# Side-chain replacements in a minibinder against a CarD family regulator

The target was a CarD family transcriptional regulator from Actinomycetota, possibly a single domain of it: MGREFREGDLVVYPSHGAGVVTGTEEKTVLGEVRKYYRVYISDAGLTLSVPADGSNLRPCADEASIEEALDMLGREVTEMPSNWSHRLKHNQEKIKSGELLEVAEVVRNLSVYSREHDLSTGERSTLMRARQILVSEIAAVRGLELPEAERLVNRALKGGGAAG

The starting design was a 91-residue minibinder: DESDDYQLVEASAEAAEVLGEAFGPIDAGTPVVVEMTDPNGDEVTLYLRLNEDGSYLVFIEAPADVSLETVLNILRPHLTDEQFERFLRLL

Predicted structure:
Amino acid sequence: MGREFREGDLVVYPSHGAGVVTGTEEKTVLGEVRKYYRVYISDAGLTLSVPADGSNLRPCADEASIEEALDMLGREVTEMPSNWSHRLKHNQEKIKSGELLEVAEVVRNLSVYSREHDLSTGERSTLMRARQILVSEIAAVRGLELPEAERLVNRALKGGGAAG
Amino acid sequence: DESDDYQLVEASAEAAEVLGEAFGPIDAGTPVVVEMTDPNGDEVTLYLRLNEDGSYLVFIEAPADVSLETVLNILRPHLTDEQFERFLRLL
């Protein structure tokens, strides 16, 4: 599947959060000319040039998907493997899918699970990364500051806990 | 006054590990380029490649007239306190 970006597109680059494509250029890097996307991540003050082919760059979700993700955080958890190492792999695969709803599901399931159980070190790291990705993307799509987006996520998680 | 001259330095294995932690993960193979500036317009460019064995190859590029202190100041916001202390010990 060919994925093309244009100037102004909202994107996510792993571990850096949301950014905006500011251009496309051919760059000579280590003697080889390749097409690169230029991405600006404003809260970090970074400009990244990532290869157009073979990169993990993905589009930010649309507003409807953001609403659905927030709504999902309040819904009943889904089944996870009972063994912690299988659970870790399960959740890491959902994060790798690049789908917003899959990431939101990880945040919900691990957040709820952590209320009654200790997370392993790997699971705690996975939750933190999934949460960071989700919050950053919500903030970018809605034009919010990171603390406001974080409050939306926290509120959505708490609102779902009332189901009897 | 040779402000258009650049210096390009390959990071040591230990320094590359720190920078890879800070600016990764990236896809293996094709290098990613990271450009940073400060309010004065001074710039630092990193070229990062993830090797098959999980290690990083990192080159640091800056104008020849930019001091090490300026390079460190530009890098500082992107490093945790522990990463920065590790990086300083390598200098």

The binder's second strand paired with the target strand bearing Thr47 and Ser49, while the preceding binder loop lay against the target's Tyr13, Ser15, His16 and Asn56. All structures and outcomes here were computed, and none was measured in an assay.

## Round 1: V33K

Binder Val33 rested against the target's Lys27, Val29 and Ser49, sharing a backbone hydrogen bond with Ser49. Applied to the starting design, V33K was predicted to disfavor binding strongly. The variant could not be placed reliably on the target. Lysine probably sacrificed valine's strand preference and brought positive charge close to target Lys27.

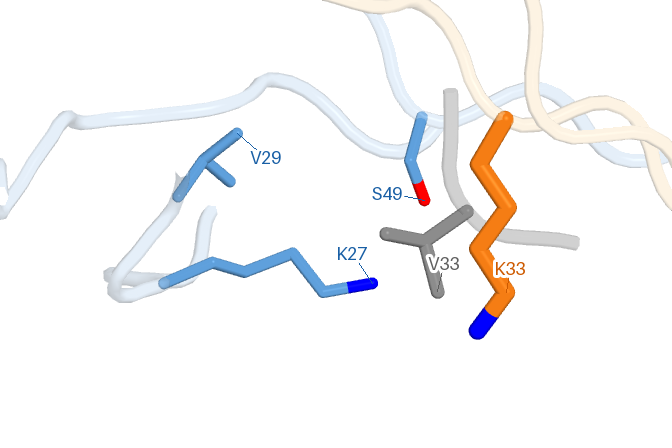
V33K with target Lys27, Val29 and Ser49; close-ups show the old side chain in gray, the new one in orange and target residues in blue. Throughout, dashed lines are the polar contacts of just the one model drawn; the text goes by what most predictions agree on, which may be fewer bonds.

## Round 2: V32I

Binder Val32 only grazed the target's Tyr13, Ser49, Val50 and Pro51. With V32I, predicted binding moved upward. Isoleucine packed against target Tyr13 and Val50, and binder Ile26 reached target Lys96. The extra carbon likely filled a nonpolar gap while keeping a branched shape suited to a strand. This became the running best.

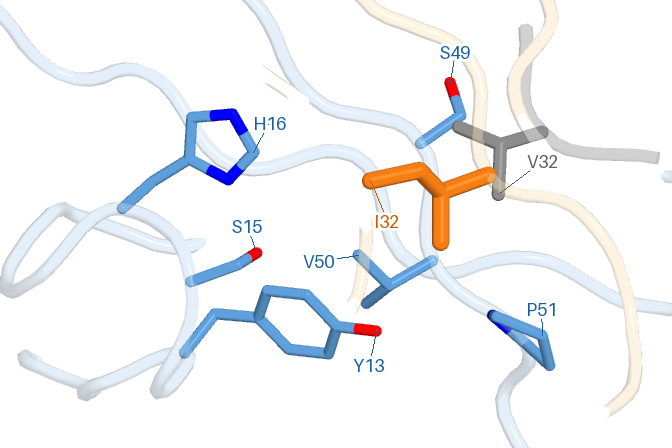
V32I with target Tyr13, Ser49, Val50 and Pro51.

## Round 3: E35K and L57M

Binder Glu35 shared a backbone hydrogen bond with target Thr47, and binder Leu57 brushed target Leu30. Per the model, E35K with L57M probably left affinity about unchanged. Lys35 kept the bond, which needs no particular side chain, and Met57 made no lasting contact. Neither replacement was kept.

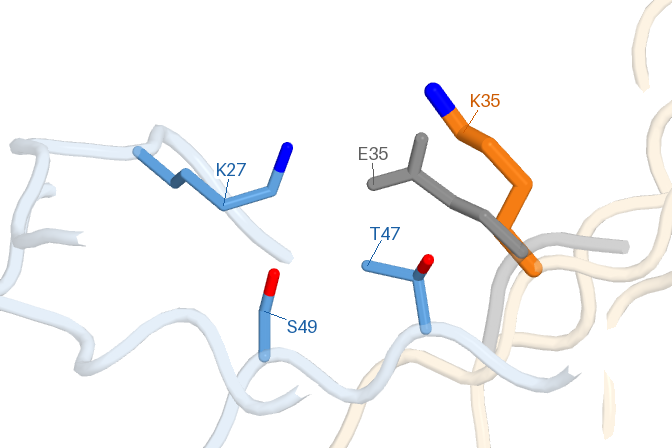
E35K with target Lys27, Thr47 and Ser49.

## Round 4: P31A

Binder Pro31 lay against the target's Val29 and Leu30, and its backbone hydrogen-bonded to target Tyr36. P31A rendered the binder far less potent in the prediction, and no dependable bound arrangement emerged. In this background, the ring's packing or rigidity may have been needed to hold the strand in place.

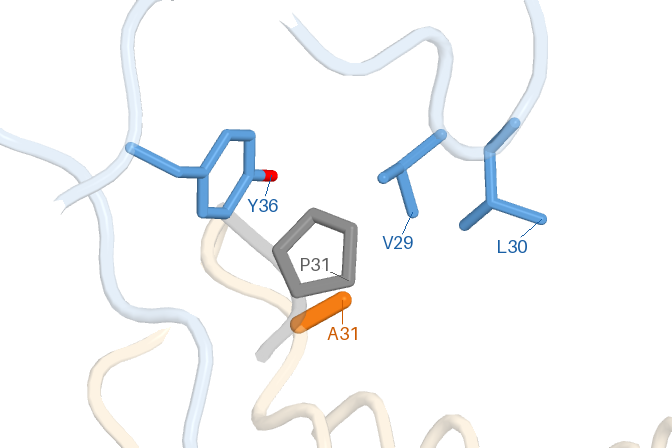
P31A laid onto the earlier design's pose, with target Val29, Leu30 and Tyr36.

## Round 5: D27V and Y47T

Binder Asp27 hydrogen-bonded to target Asn56 and formed a salt bridge with target Lys96, while binder Tyr47 skimmed target Val29. Built from the running best, the D27V, Y47T variant was the stronger predicted binder and took its place.

Binder Val27 packed against target Gly54 and Ser55, and binder Thr47 against target Leu30. The backbone of binder Gly24 and Pro25 gained hydrogen bonds to target His16 and Tyr13, although binder Ile32 lost its packing with Tyr13. A resettled loop may have outweighed the lost salt bridge, but neither replacement was tested alone.

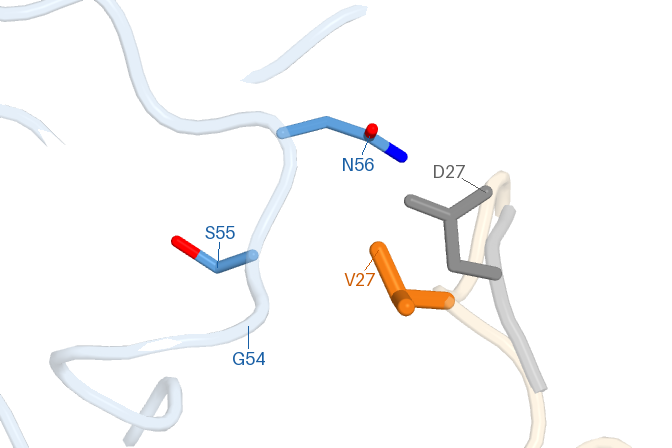
D27V, with the old binder laid onto the new pose beside target Gly54, Ser55 and Asn56.

## Round 6: G24W and P31A

Binder Gly24 offered only a backbone hydrogen bond to target His16, and binder Pro31 still touched target Val29, Leu30 and Tyr36. Applied to the running best, G24W with P31A was computed to favor binding, and both were carried forward.

Trp24 spread across the target's Pro14, Ser15, Ile95 and Lys96, with backbone hydrogen bonds to Ser15. Ala31 kept the bond to target Tyr36 but lost proline's packing. The broad indole ring plausibly supplied an anchor that made proline dispensable, though the round 5 replacements may also explain the contrast with round 4.

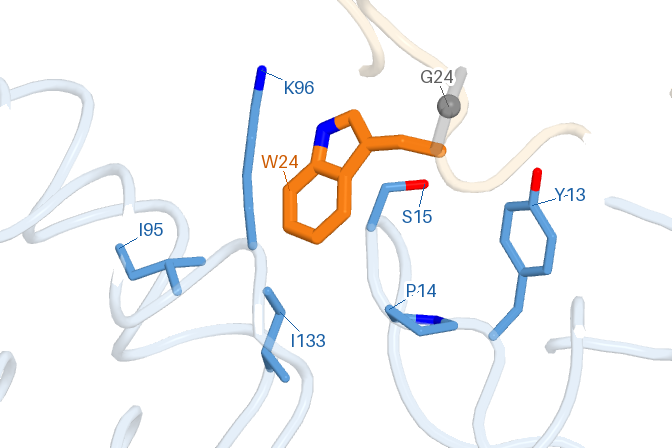
G24W with target Pro14, Ser15, Ile95 and Lys96.

## Round 7: F23Y

Binder Phe23 packed against target His16. For F23Y, the direction of predicted binding was downward. Tyrosine hardly met His16, and neighboring binder Trp24 slipped off target Pro14 and Ser15. Accommodating the added hydroxyl may have displaced the loop.

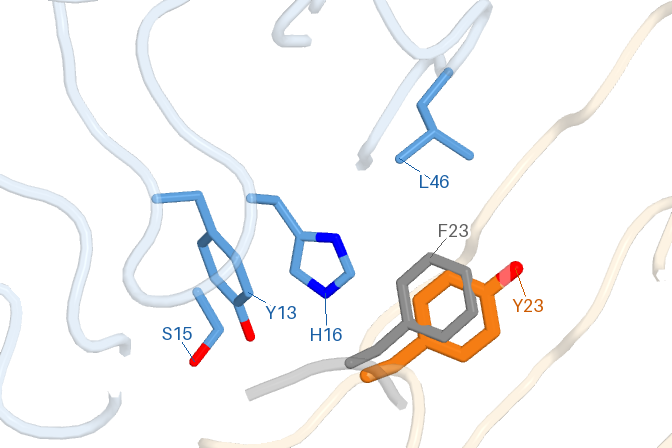
F23Y with target Tyr13, Ser15, His16 and Leu46.

## Round 8: A22S and V34A

Binder Ala22 lightly touched target Ser15 and His16, and binder Val34 packed against target Leu46 and Leu48. Per the model, A22S with V34A probably did not alter affinity much, and the running best stood. Both new side chains made only glancing contact. Binder Phe23 picked up both leucines, perhaps compensating for the smaller residue at 34.

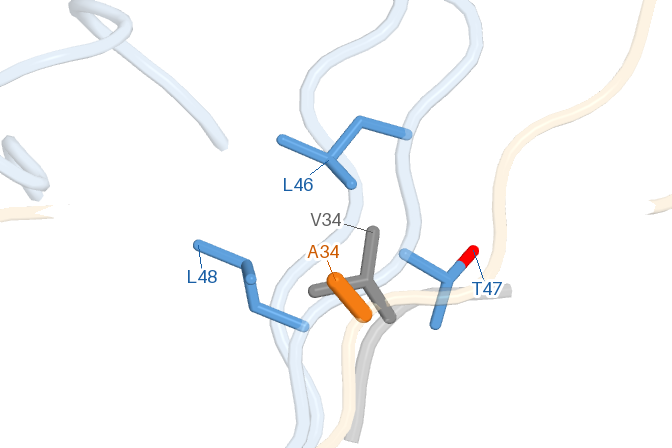
V34A with target Leu46, Thr47 and Leu48.

## Round 9: G29E and E82A

Binder Gly29 lay at the fringe of target Glu32 and Arg34, and binder Glu82 grazed target Thr121, Gly122 and Ser125. G29E with E82A rendered the binder much less potent, as modelled.

Binder Glu29 hydrogen-bonded to target Tyr13 and Asn56 and touched Pro51, while Ala82 had no steady partner. Binder Trp24 lost its hold on target Pro14 and Ser15. Fitting glutamate in may have strained the loop, though the replacements were not separated.

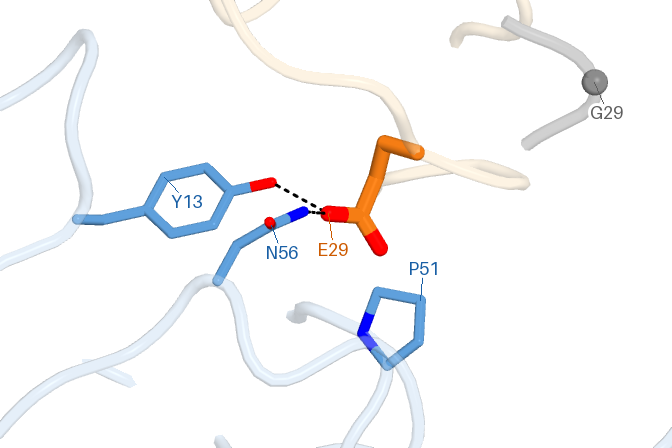
G29E, with the old binder laid onto the new pose beside target Tyr13, Pro51 and Asn56.

## Round 10: I32Q

Binder Ile32 packed against target Val50. The I32Q variant, built from the running best, was predicted to be by far the weaker binder. Glutamine touched and hydrogen-bonded to target Tyr13 instead, and binder Trp24 lost contacts with target Pro14, Ser15 and Ile95. Together with round 2, this suggested that the position needed nonpolar bulk more than a hydrogen bond.

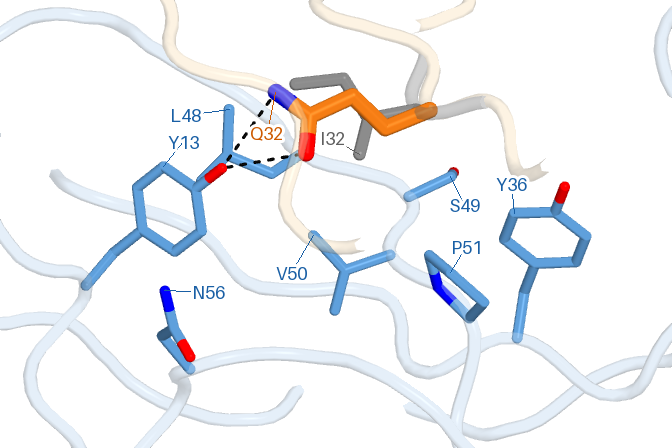
I32Q with target Tyr13, Leu48, Val50 and Pro51.

## Round 11: A22E and A31G

Binder Ala22 sat loosely by target Ser15 and His16, and the backbone of binder Ala31 bonded to target Tyr36. Applied together, A22E and A31G strongly disfavored modelled binding. Glu22 merely brushed Ser15, Gly31 lost the Tyr36 bond, and binder Trp24 lost contacts with target Pro14 and Ser15. Glycine may have loosened the strand, but the glutamate could also have contributed.

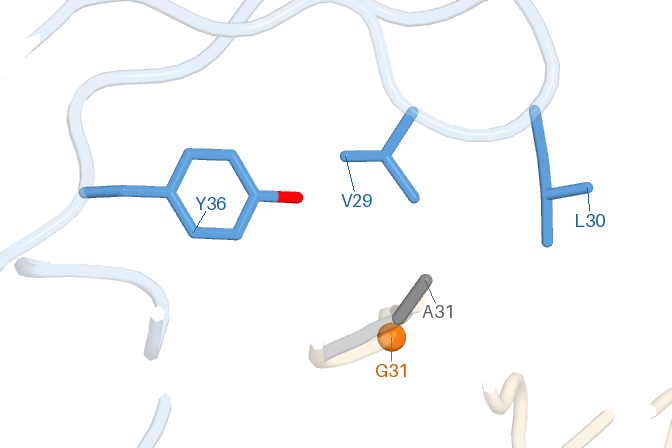
A31G with target Val29, Leu30 and Tyr36.

## Round 12: W24D and N40D

Binder Trp24 covered target Pro14, Ser15, Ile95 and Lys96, whereas binder Asn40 had no regular partner. With W24D and N40D, predicted binding went down. Asp24 only skimmed that patch, Asp40 stayed out of contact, and binder Pro25 lost its packing with target Tyr13 and its bond to Asn56. Removal of the aromatic surface was the likelier cause, although it was not isolated.

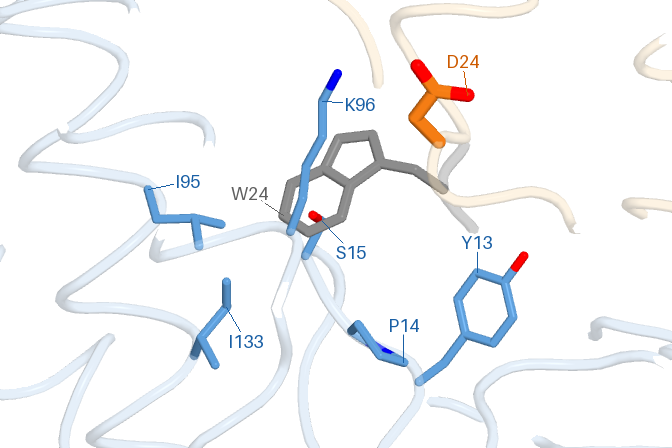
W24D with target Pro14, Ser15, Ile95 and Lys96.

## Round 13: E82K

Binder Glu82 made only slight contact with target Thr121, Gly122 and Ser125. Per the model, E82K probably had little effect on affinity, and it was not kept. Lysine found no steady partner, so charge seemed unimportant here. That hinted at G29E as the main problem in round 9.

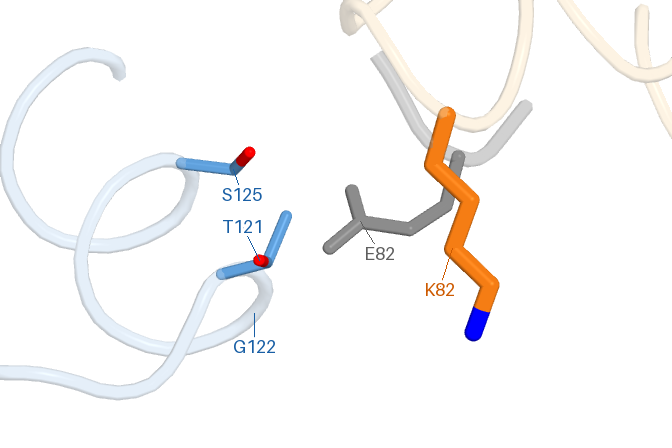
E82K with target Thr121, Gly122 and Ser125.

## Round 14: P77E

Binder Pro77, in the second helix, just reached target Arg129. P77E left the binder neither more nor less potent in the prediction and was set aside. Glutamate formed no lasting salt bridge, probably being too peripheral. Binder Met36 lost contact with target Leu46 at no evident cost.

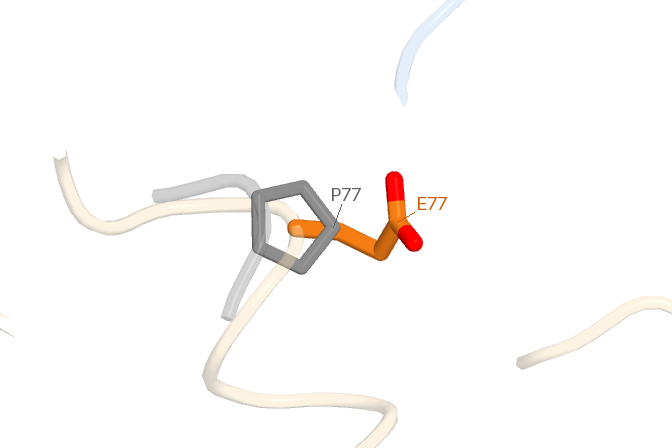
P77E, with no target residue close enough to be drawn.

## Round 15: A31K and V34A

Binder Ala31 bonded through its backbone to target Tyr36, and binder Val34 rested on target Leu46 and Leu48. Built from the running best, the A31K, V34A variant was the weaker predicted binder.

Lys31 packed against target Val29 and Leu30 and formed a salt bridge with target Glu32, but lost the Tyr36 bond. Binder Phe23 again took up the leucines. Since V34A had been tolerated alongside A22S, lysine was the likelier cause, its exposed salt bridge perhaps a poor trade.

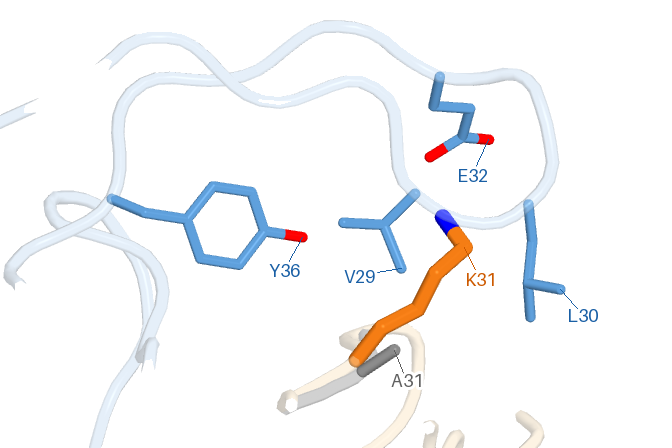
A31K with target Val29, Leu30, Glu32 and Tyr36.

## Round 16: A22F and E82D

Binder Ala22 grazed target Ser15 and His16, and binder Glu82 remained marginal to target Thr121, Gly122 and Ser125. Applied to the running best, A22F with E82D was predicted to disfavor binding heavily.

Phe22 packed against target His16 and Arg129 and made a backbone bond to His16, while Asp82 had no stable contact. Binder Trp24 again lost its hold on target Pro14 and Ser15. Given the tolerance for lysine at 82, the bulky ring may have levered the loop away.

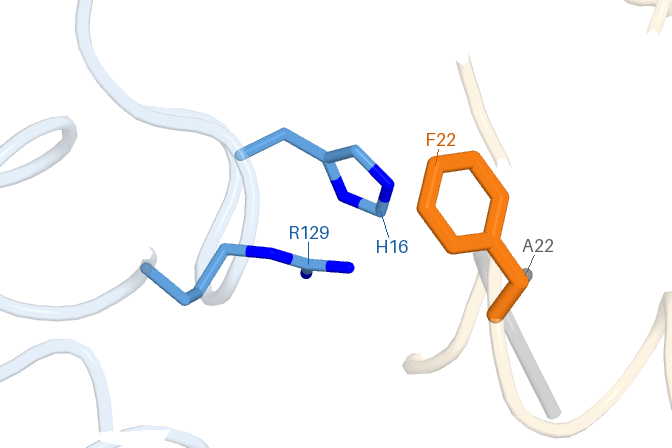
A22F with target His16 and Arg129.

## Round 17: A31V and T47D

Binder Ala31 held its backbone bond to target Tyr36, and binder Thr47 touched target Leu30. With A31V and T47D, predicted binding fell steeply. Val31 kept the bond, but Asp47 left Leu30, and binder Trp24 and Pro25 lost contacts with target Pro14, Ser15 and Tyr13. A carboxylate likely suited the leucine surface poorly, though valine's share was unresolved.

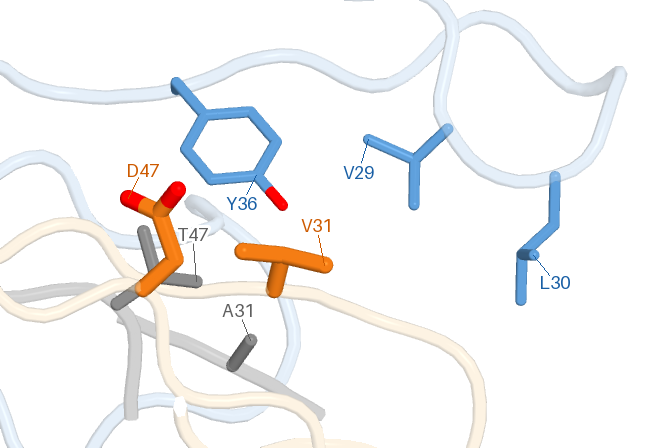
A31V and T47D with target Val29, Leu30 and Tyr36.

## The final design

The overall best came from round 6 and carried G24W, D27V, P31A, V32I and Y47T: DESDDYQLVEASAEAAEVLGEAFWPIVAGTAIVVEMTDPNGDEVTLTLRLNEDGSYLVFIEAPADVSLETVLNILRPHLTDEQFERFLRLL

Its predicted binding was far better than the starting design's, and its interface was modelled with confidence.

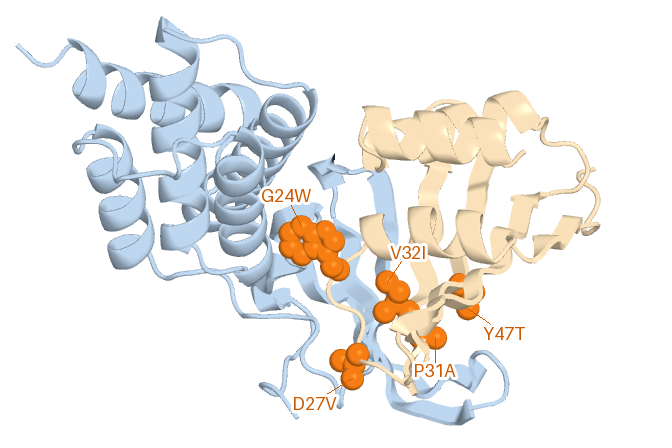
The whole final complex, with the target in pale blue, the binder in pale orange and side chains that differ from the start as orange spheres.

## What the predictions favored

The predictions favored a paired strand beside a well-seated loop. In the strand, binder Val33 and Glu35 made backbone bonds to target Ser49 and Thr47. Branched nonpolar side chains suited binder positions 32 and 33, with isoleucine against target Val50 and valine against target Val29. Binder position 31 did best with the backbone bond to target Tyr36 intact, using proline early on and alanine later.

In the loop, the favored arrangement placed tryptophan at 24 across target Pro14, Ser15, Ile95 and Lys96, phenylalanine at 23 against target His16, and proline at 25 against target Tyr13. Binder Thr47, Arg49 and Phe59 covered target Leu30, with Arg49 also pairing with target Glu32. Binder positions 77 and 82 tolerated a change in charge.

The predictions argued against lysine at binder position 33, glutamine at 32 and tyrosine at 23. Less certainly, because they came in pairs, they disfavored large residues at 22, glycine or lysine at 31, and acidic residues at 24, 29 or 47. New contacts did not pay off when they came at the expense of the tryptophan's fit.